Scientist: The target is the ribosomal N-acetyltransferase YdaF from Streptomycetaceae: MAAMDRPRQLIECGDFVLRRWRGQNDFAPAHQLIEESLDHLRPWESWVARHSAKNTRDFLAASESKWASGEVYNYAIAKDGTLLGMCQTYRGAEPQGRHLGYWLHPAATGRGIATAATAALVKEMFTLPDVEYLEITHDASNASSAAIPRRLGFTEVRREPGSPPTAPSCSGTDVVWRLNRPTPP

The starting design is a 67-residue minibinder: MKEEEILDLPGFSEEQLEEFKKQVKEWAKKNGVNIDLSDVKIDEETGKGKIKGPNARKYFPKLLIFF

Modelled complex:
């Protein structure tokens, strides 16, 4: 096993994959995925209020440039060419820390996909030598969201006021979970 | 890195940007955060605002997820 400066652009997760977005070539499937997921996401995801075709194009362009810089690694979650959602990792406030995020199409929920995708990202991020810990954040009102970090061995480390924009169902209090890099055997 | 952080604000209309600035002002005052977005404007060429300042990533991590 070798430490890599960048994560793999394709990560196999059994029945599905995490793959790097392909720029504007993904516009149609990405836009459709988002359109079909808006009502499901609206209570908890503030970006939904700003959705548009332009914003989908901007997301895909930013995903390319931010992958190149290492600031954000955005993945599509896909099975047999069908998009199931997305997940990402991005730099935190400290250079040795990164955050994880995800969301799924409503038809993909409740099937263990978010847990498996997040687990795959955890493993991939810890192959990078400068990543010492990972964090997952959810709003305090979204208690079911704690299931994934708890299942994956994260520990709640703080609660803090979440910055705007605040999604309609959110309390505005962020619950932050952390997982440290495993010690070598 | 802290003093040089720049964070894009993609996808805001002018109305949404003004509401966001109001929310940030109130949030910052309530929580003792030293940040002021009053001068942020949507760049005519990119269609995006920019937040610049120390700890921008710490304060607005959710903006990194663009949507």
């Amino acid at each position: 096993m070798a430490a890599m400066d960048r994560p793999r652009q394709l990560i196999e997760c059994g029945d599905f994959v995490l793959r790097r977005w392909r720029g504007q070539n993904d516009f149609a499937p990405a836009h459709q995925l988002i359109e079909e997921s808006l009502d499901h996401l609206r209570p908890w995801e503030s970006w939904v209020a700003r959705h548009s075709a332009k914003n989908t194009r901007d997301f895909l362009a930013a995903s390319e440039s931010k992958w190149a810089s290492g600031e954000v690694y955005n993945y599509a979650i896909a099975k047999d060419g069908t998009l199931l959602g997305m997940c990402q990792t991005y730099r935190g406030a400290e250079p040795q820390g990164r955050h994880l995020g995800y969301w799924l199409h409503p038809a993909a929920t409740g099937r263990g996909i978010a847990t498996a995708a997040t687990a795959a990202l955890v493993k991939e991020m810890f192959t990078l030598p400068d990543v010492e810990y990972l964090e997952i954040t959810h709003d305090a009102s979204n208690a079911s969201s704690a299931a994934i970090p708890r299942r994956l061995g994260f520990t709640e480390v703080r609660r803090e006021p979440g910055s705007p924009p605040t999604a309609p169902s959110c309390s505005g209090t962020d619950v932050v979970w952390r997982l440290n890099r495993p010690t070598p055997p | 890195m802290k003093e040089e952080e720049i964070l894009d604000l993609p996808g805001f209309s002018e109305e949404q940007l003004e509401e966001f600035k109001k929310q940030v002002k109130e949030w910052a005052k309530k929580n003792g955060v030293n940040i002021d977005l009053s001068d942020v404007k949507i760049d005519e060429e990119t269609g995006k605002g920019k937040i610049k300042g120390p700890n921008a990533r710490k304060y607005f991590p959710k903006l990194l997820i663009f949507f």

Where does it sit?

Colleague: The binder's first helix lies along the target's loop around Pro164, while an early binder loop meets the target's Arg50 and Asn55. The binder's tail reaches target strands bearing Gln88 and Tyr90 and ends among the target's Trp47, Phe59, Met86 and Trp103. These structures and all effects on binding are computed predictions, at best reasonable guesses, and none is measured.

Scientist: Take that as the template, our running best. What about isoleucine 65 to serine, in the tail?

Colleague: The design is superior by the score and becomes the template. Isoleucine rests against the target's Gln88 and Tyr90. Serine keeps the Tyr90 contact and hydrogen-bonds to Gln88, so a small polar group seems to suit this spot.

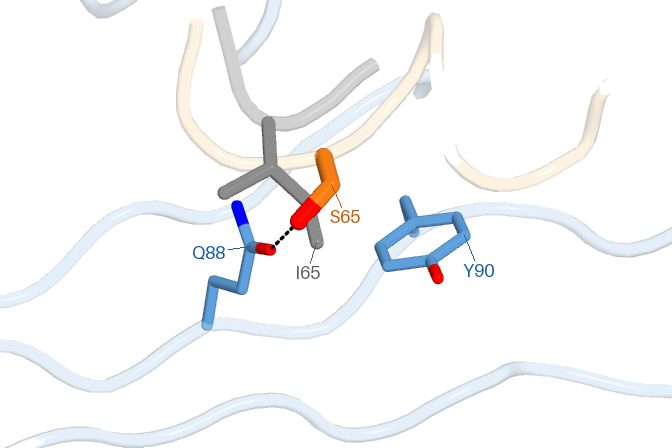
Isoleucine 65 to serine beside the target's Gln88 and Tyr90, with the old side chain gray, the new one orange and target residues blue. These views use one predicted model apiece and draw its polar contacts as dashes; the text counts only contacts that most of the models share.

Scientist: And phenylalanine 12 to serine, in the early loop?

Colleague: That is inferior by the score. The ring lies against the target's Arg50, whereas serine finds no lasting partner. The binder's Gly11, Gln16 and Phe20 also lose contacts, suggesting that the ring steadies this region.

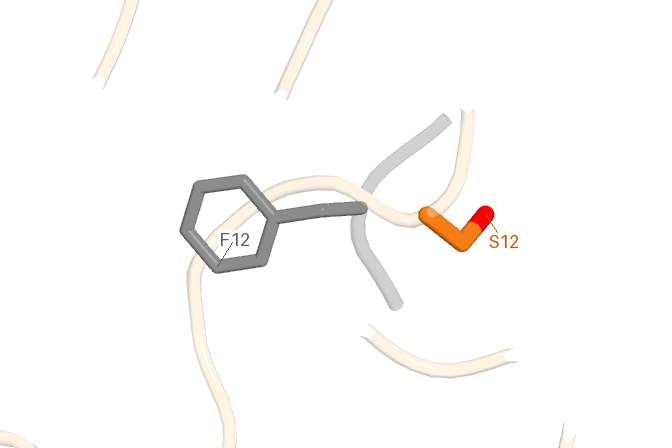
Phenylalanine 12 to serine, with the old binder overlaid on the new pose and no target residue near enough to draw.

Scientist: What about phenylalanine 12 to aspartate?

Colleague: By the score, it is inferior too. Aspartate forms a salt bridge with the target's Lys54, but the Arg50 contact goes, as does the binder's backbone hydrogen bond to the target's Asn55. Apparently a charge pair cannot replace the ring's broad surface.

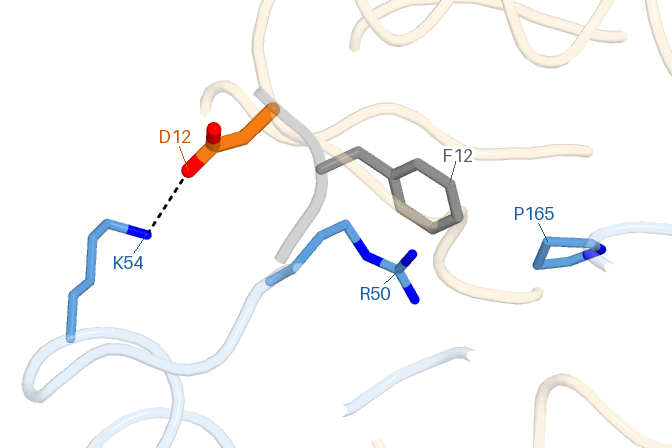
Phenylalanine 12 to aspartate, with the target's Arg50, Lys54 and Pro165.

Scientist: Suppose glycine 11 to isoleucine comes with two tail swaps, phenylalanine 66 to glutamine and phenylalanine 67 to proline.

Colleague: The combination is superior by the score, and all three enter the template. Glycine offers a backbone hydrogen bond to the target's Asn55, while isoleucine leans on the target's Lys54 and Asp58. Gln66 leaves the phenylalanine's place by the target's Met86 and Trp103 to touch Trp47 and hydrogen-bond to Arg50. Pro67 keeps its predecessor's contacts with the target's Trp47 and Phe59, trading Ile34 for Met86. No single swap can take the credit.

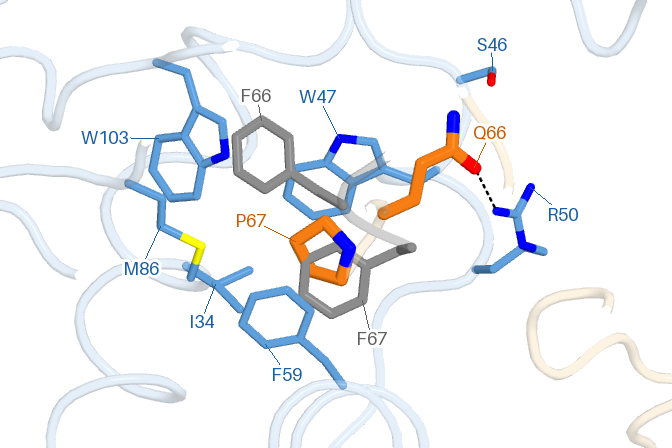
Phenylalanine 66 to glutamine and phenylalanine 67 to proline, with target residues including Trp47, Arg50, Phe59 and Met86.

Scientist: In the first helix, how does glutamine 16 to alanine fare?

Colleague: It comes out inferior by the score. Glutamine reaches the target's Arg50, and alanine is probably too short. The binder's Ile11 and Phe12 lose their packing too, so these residues may support one another.

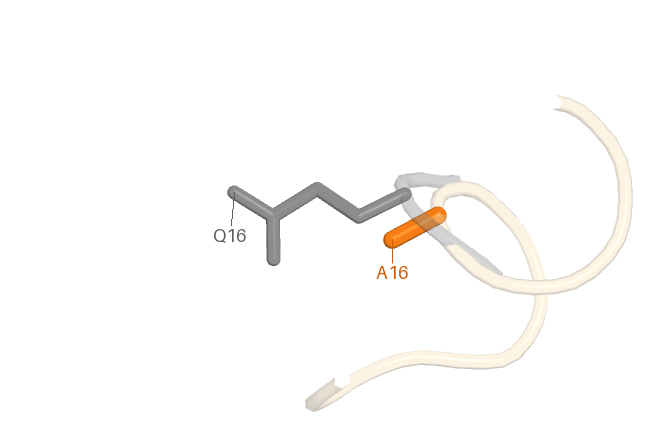
Glutamine 16 to alanine, with the old binder superimposed on the new pose and no target residue within drawing range.

Scientist: What about tryptophan 27 to phenylalanine in that helix, plus arginine 57 to lysine and lysine 58 to valine in a later loop?

Colleague: Together they are inferior by the score. Phenylalanine still covers the target's Pro161 through Pro164, but lacks the ring NH that hydrogen-bonds to the backbone of Gly162. Lys57 keeps the salt bridge to the target's Glu71 while losing Gly92 and Ala93. Val58, like the lysine, touches the target's Ala93. The lost hydrogen bond may matter, but its effect is not isolated.

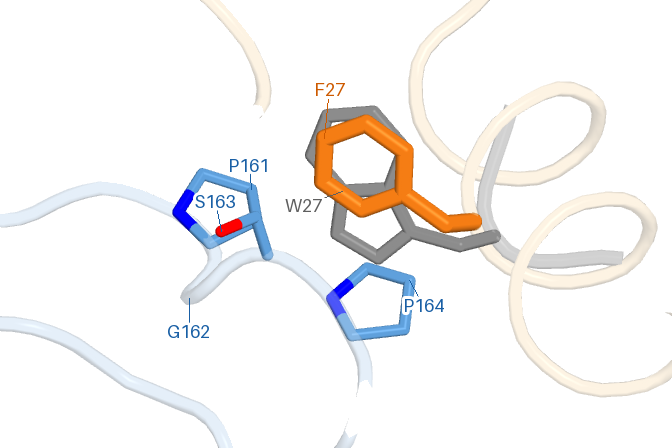
Tryptophan 27 to phenylalanine, with the target's Pro161, Gly162, Ser163 and Pro164.

Scientist: Back in the early loop, isoleucine 11 to aspartate?

Colleague: This design is inferior by the score. Isoleucine lies across the target's Lys54 and Asp58. Aspartate pairs with the lysine but brings its negative charge close to Asp58. An uncharged side chain probably fits better between these opposite charges.

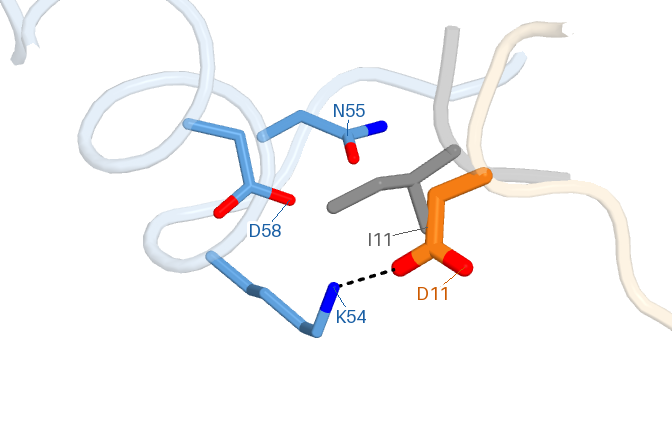
Isoleucine 11 to aspartate, with the target's Lys54, Asn55 and Asp58.

Scientist: And arginine 57 to isoleucine, alone?

Colleague: By the score it is superior, so the template takes it. Arginine's salt bridge to the target's Glu71 and contacts with Gly92 and Ala93 give way to packing against Arg91. The binder's Glu5 now pairs with that Arg91, while its Leu64 backbone and Ser65 hydrogen-bond to the target's Lys66 and Asn74, respectively. Removing a positive charge near Arg91 may allow this rearrangement.

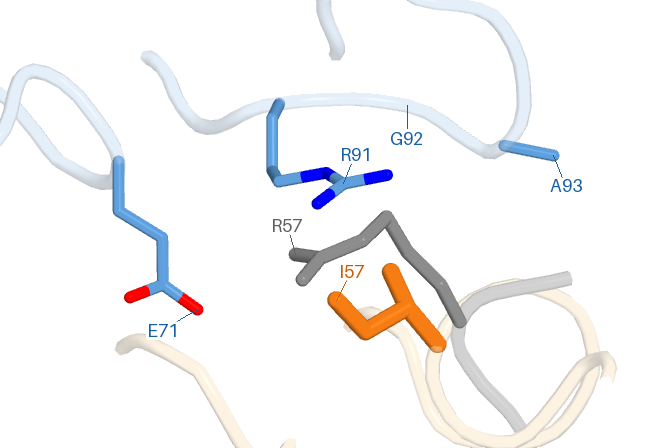
Arginine 57 to isoleucine, with the target's Glu71, Arg91, Gly92 and Ala93.

Scientist: What happens with glutamate 5 to glutamine, in the first strand?

Colleague: The result is far inferior by the score. Glutamine is similar in size but neutral, and the salt bridge with the target's Arg91 fades to a glancing contact. The charge therefore looks important.

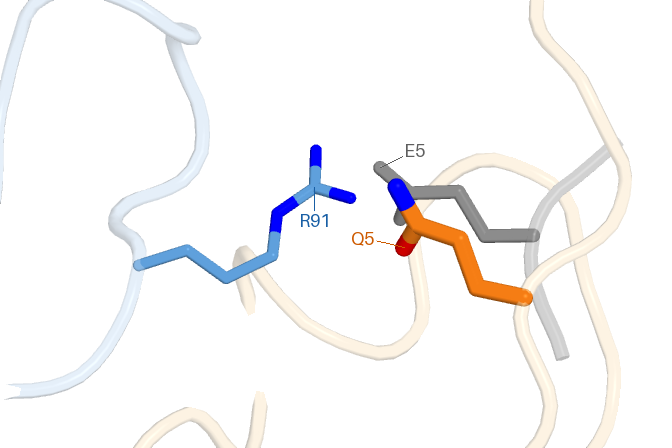
Glutamine replacing glutamate 5, with the target's Arg91.

Scientist: How about lysine 48 to arginine, in a loop facing the target's Asp58?

Colleague: It is markedly inferior by the score. Both side chains form a salt bridge with Asp58, but the binder's Ile11 and Phe12 lose their packing on the target. Perhaps the bulkier arginine tip disturbs the early loop.

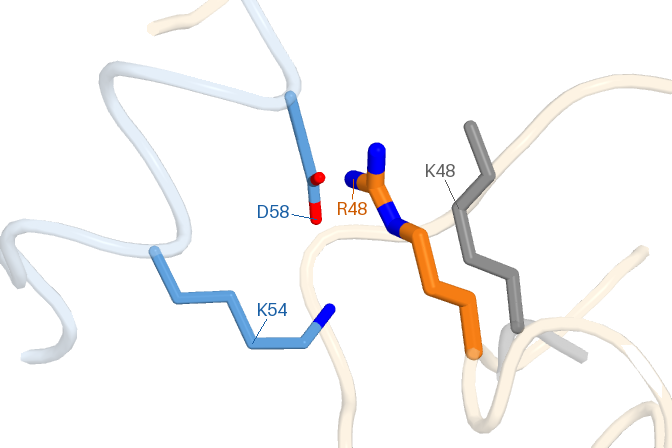
Lysine 48 to arginine, with the target's Lys54 and Asp58.

Scientist: And lysine 48 to arginine alongside two more loop swaps, isoleucine 42 to leucine and glutamate 44 to proline?

Colleague: Again the design is far inferior by the score. Positions 42 and 44 have no stable target contact before or after, and Arg48 now only grazes the target's Asp58. The arginine fares badly alone, so the other swaps cannot be judged.

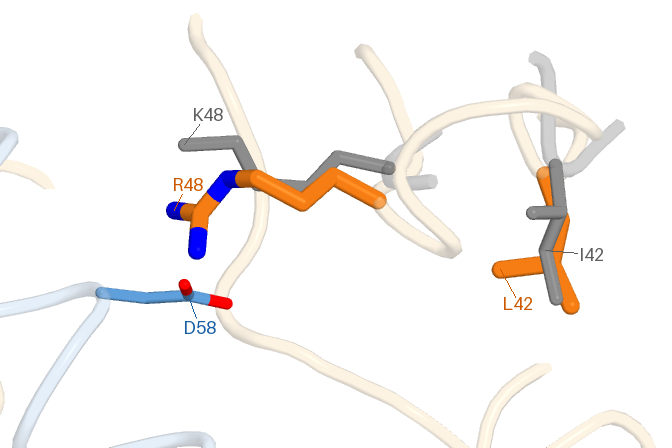
Lysine 48 to arginine and isoleucine 42 to leucine, with the target's Asp58.

Scientist: Toward the tail, lysine 62 to arginine?

Colleague: That proves inferior by the score. Lysine just brushes the target's Tyr90 and Thr137, while arginine makes a salt bridge with Asp174. The contacts do not explain the drop.

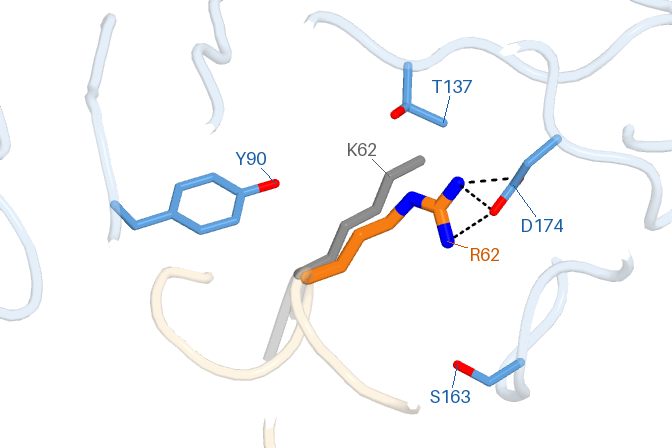
Lysine 62 to arginine, with the target's Tyr90, Thr137, Ser163 and Asp174.

Scientist: What of glutamate 4 to leucine, just before the first strand?

Colleague: By the score, it is far inferior. Neither residue holds a target contact, yet the binder's Ile11, Phe20 and Leu64 each lose one. The effect is presumably indirect, and its cause is unclear.

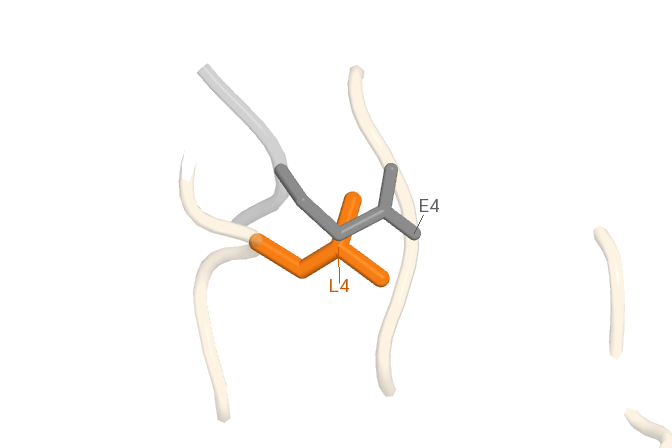
Glutamate 4 to leucine, with no target residue close enough to show.

Scientist: At the tail's tip, proline 67 to isoleucine?

Colleague: That design is inferior by the score, and by a wide margin. Isoleucine still meets the target's Trp47 and Phe59, exchanging Met86 for Trp103. However, the hydrogen bonds from the binder's Leu64 and Ser65 vanish, along with its Glu5 salt bridge. Proline's rigid ring may hold this tail in register.

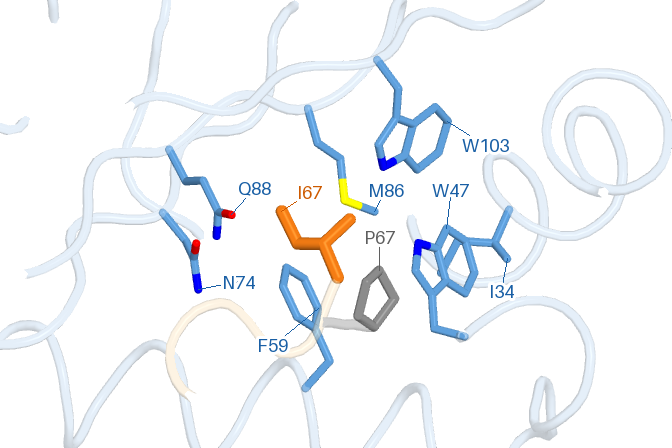
Proline 67 to isoleucine, with target residues including Trp47, Phe59, Met86 and Trp103.

Scientist: Consider isoleucine 11 to leucine, tryptophan 27 to glycine and lysine 48 to isoleucine together.

Colleague: They are far inferior by the score, and the binder cannot be placed reliably, so new contacts are unknown. Glycine removes the ring covering the target's Gly162 to Pro164 and may loosen the helix. Ile48 cannot form lysine's salt bridge with the target's Asp58, and Leu11 reshapes the side chain beside it. The blame cannot be divided.

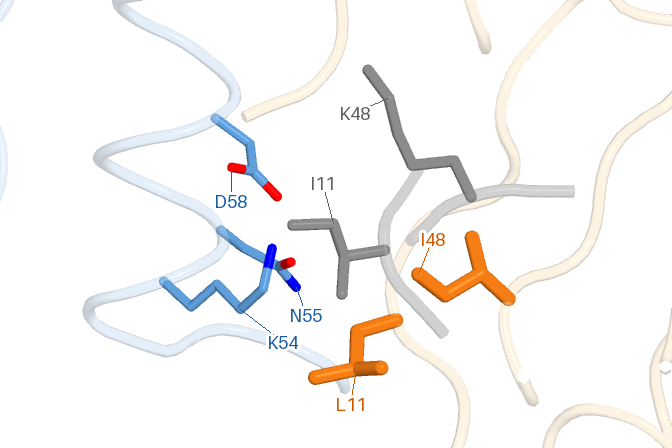
Isoleucine 11 to leucine and lysine 48 to isoleucine, with the target's Lys54, Asn55 and Asp58.

Scientist: And glutamine 66 to glycine, in the tail?

Colleague: The swap leaves the design far inferior by the score. Glutamine touches the target's Trp47 and hydrogen-bonds to Arg50, while glycine only skims Trp47, Phe59 and Gln88. The binder's Ile11 and Phe12 also lose their packing, so glutamine may link the tail and early loop through Arg50.

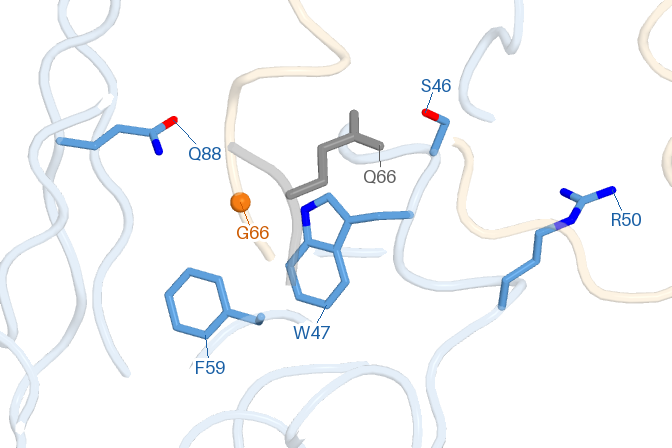
Glutamine 66 to glycine, with target residues including Trp47, Arg50, Phe59 and Gln88.

Scientist: Which design is best overall?

Colleague: The template carrying Ile11, Ile57, Ser65, Gln66 and Pro67. It is far superior to the start by the score, with a confidently predicted interface: MKEEEILDLPIFSEEQLEEFKKQVKEWAKKNGVNIDLSDVKIDEETGKGKIKGPNAIKYFPKLLSQP

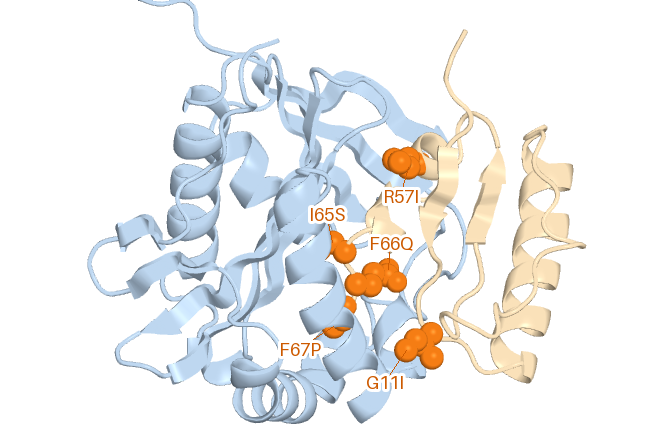
The whole final complex, with the target pale blue, the binder pale orange and side chains that differ from the start as orange spheres.

Scientist: So what does this target want from a binder?

Colleague: The predictions favor surrounding the target's Arg50 with the binder's aromatic Phe12 and long, polar Gln16 and Gln66. The target's Lys54 and Asp58 suit the binder's nonpolar Ile11, with Lys48 supplying a positive partner. The target's Arg91 suits a negative charge at binder position 5 and isoleucine at 57.

In the binder's tail, they favor a small hydrogen-bonding residue at 65 and proline at 67, against the target's Trp47, Phe59 and Met86. The binder's Phe20 and Trp27 cover the target's loop around Pro164, though neither is varied alone.

They disfavor trimming the side chains around the target's Arg50, neutralizing binder position 5, or placing aspartate at 11 or 12, arginine at 48 or 62, or leucine at 4. An added salt bridge does not guarantee better predicted binding, and a swap is best judged with the neighboring contacts it disturbs.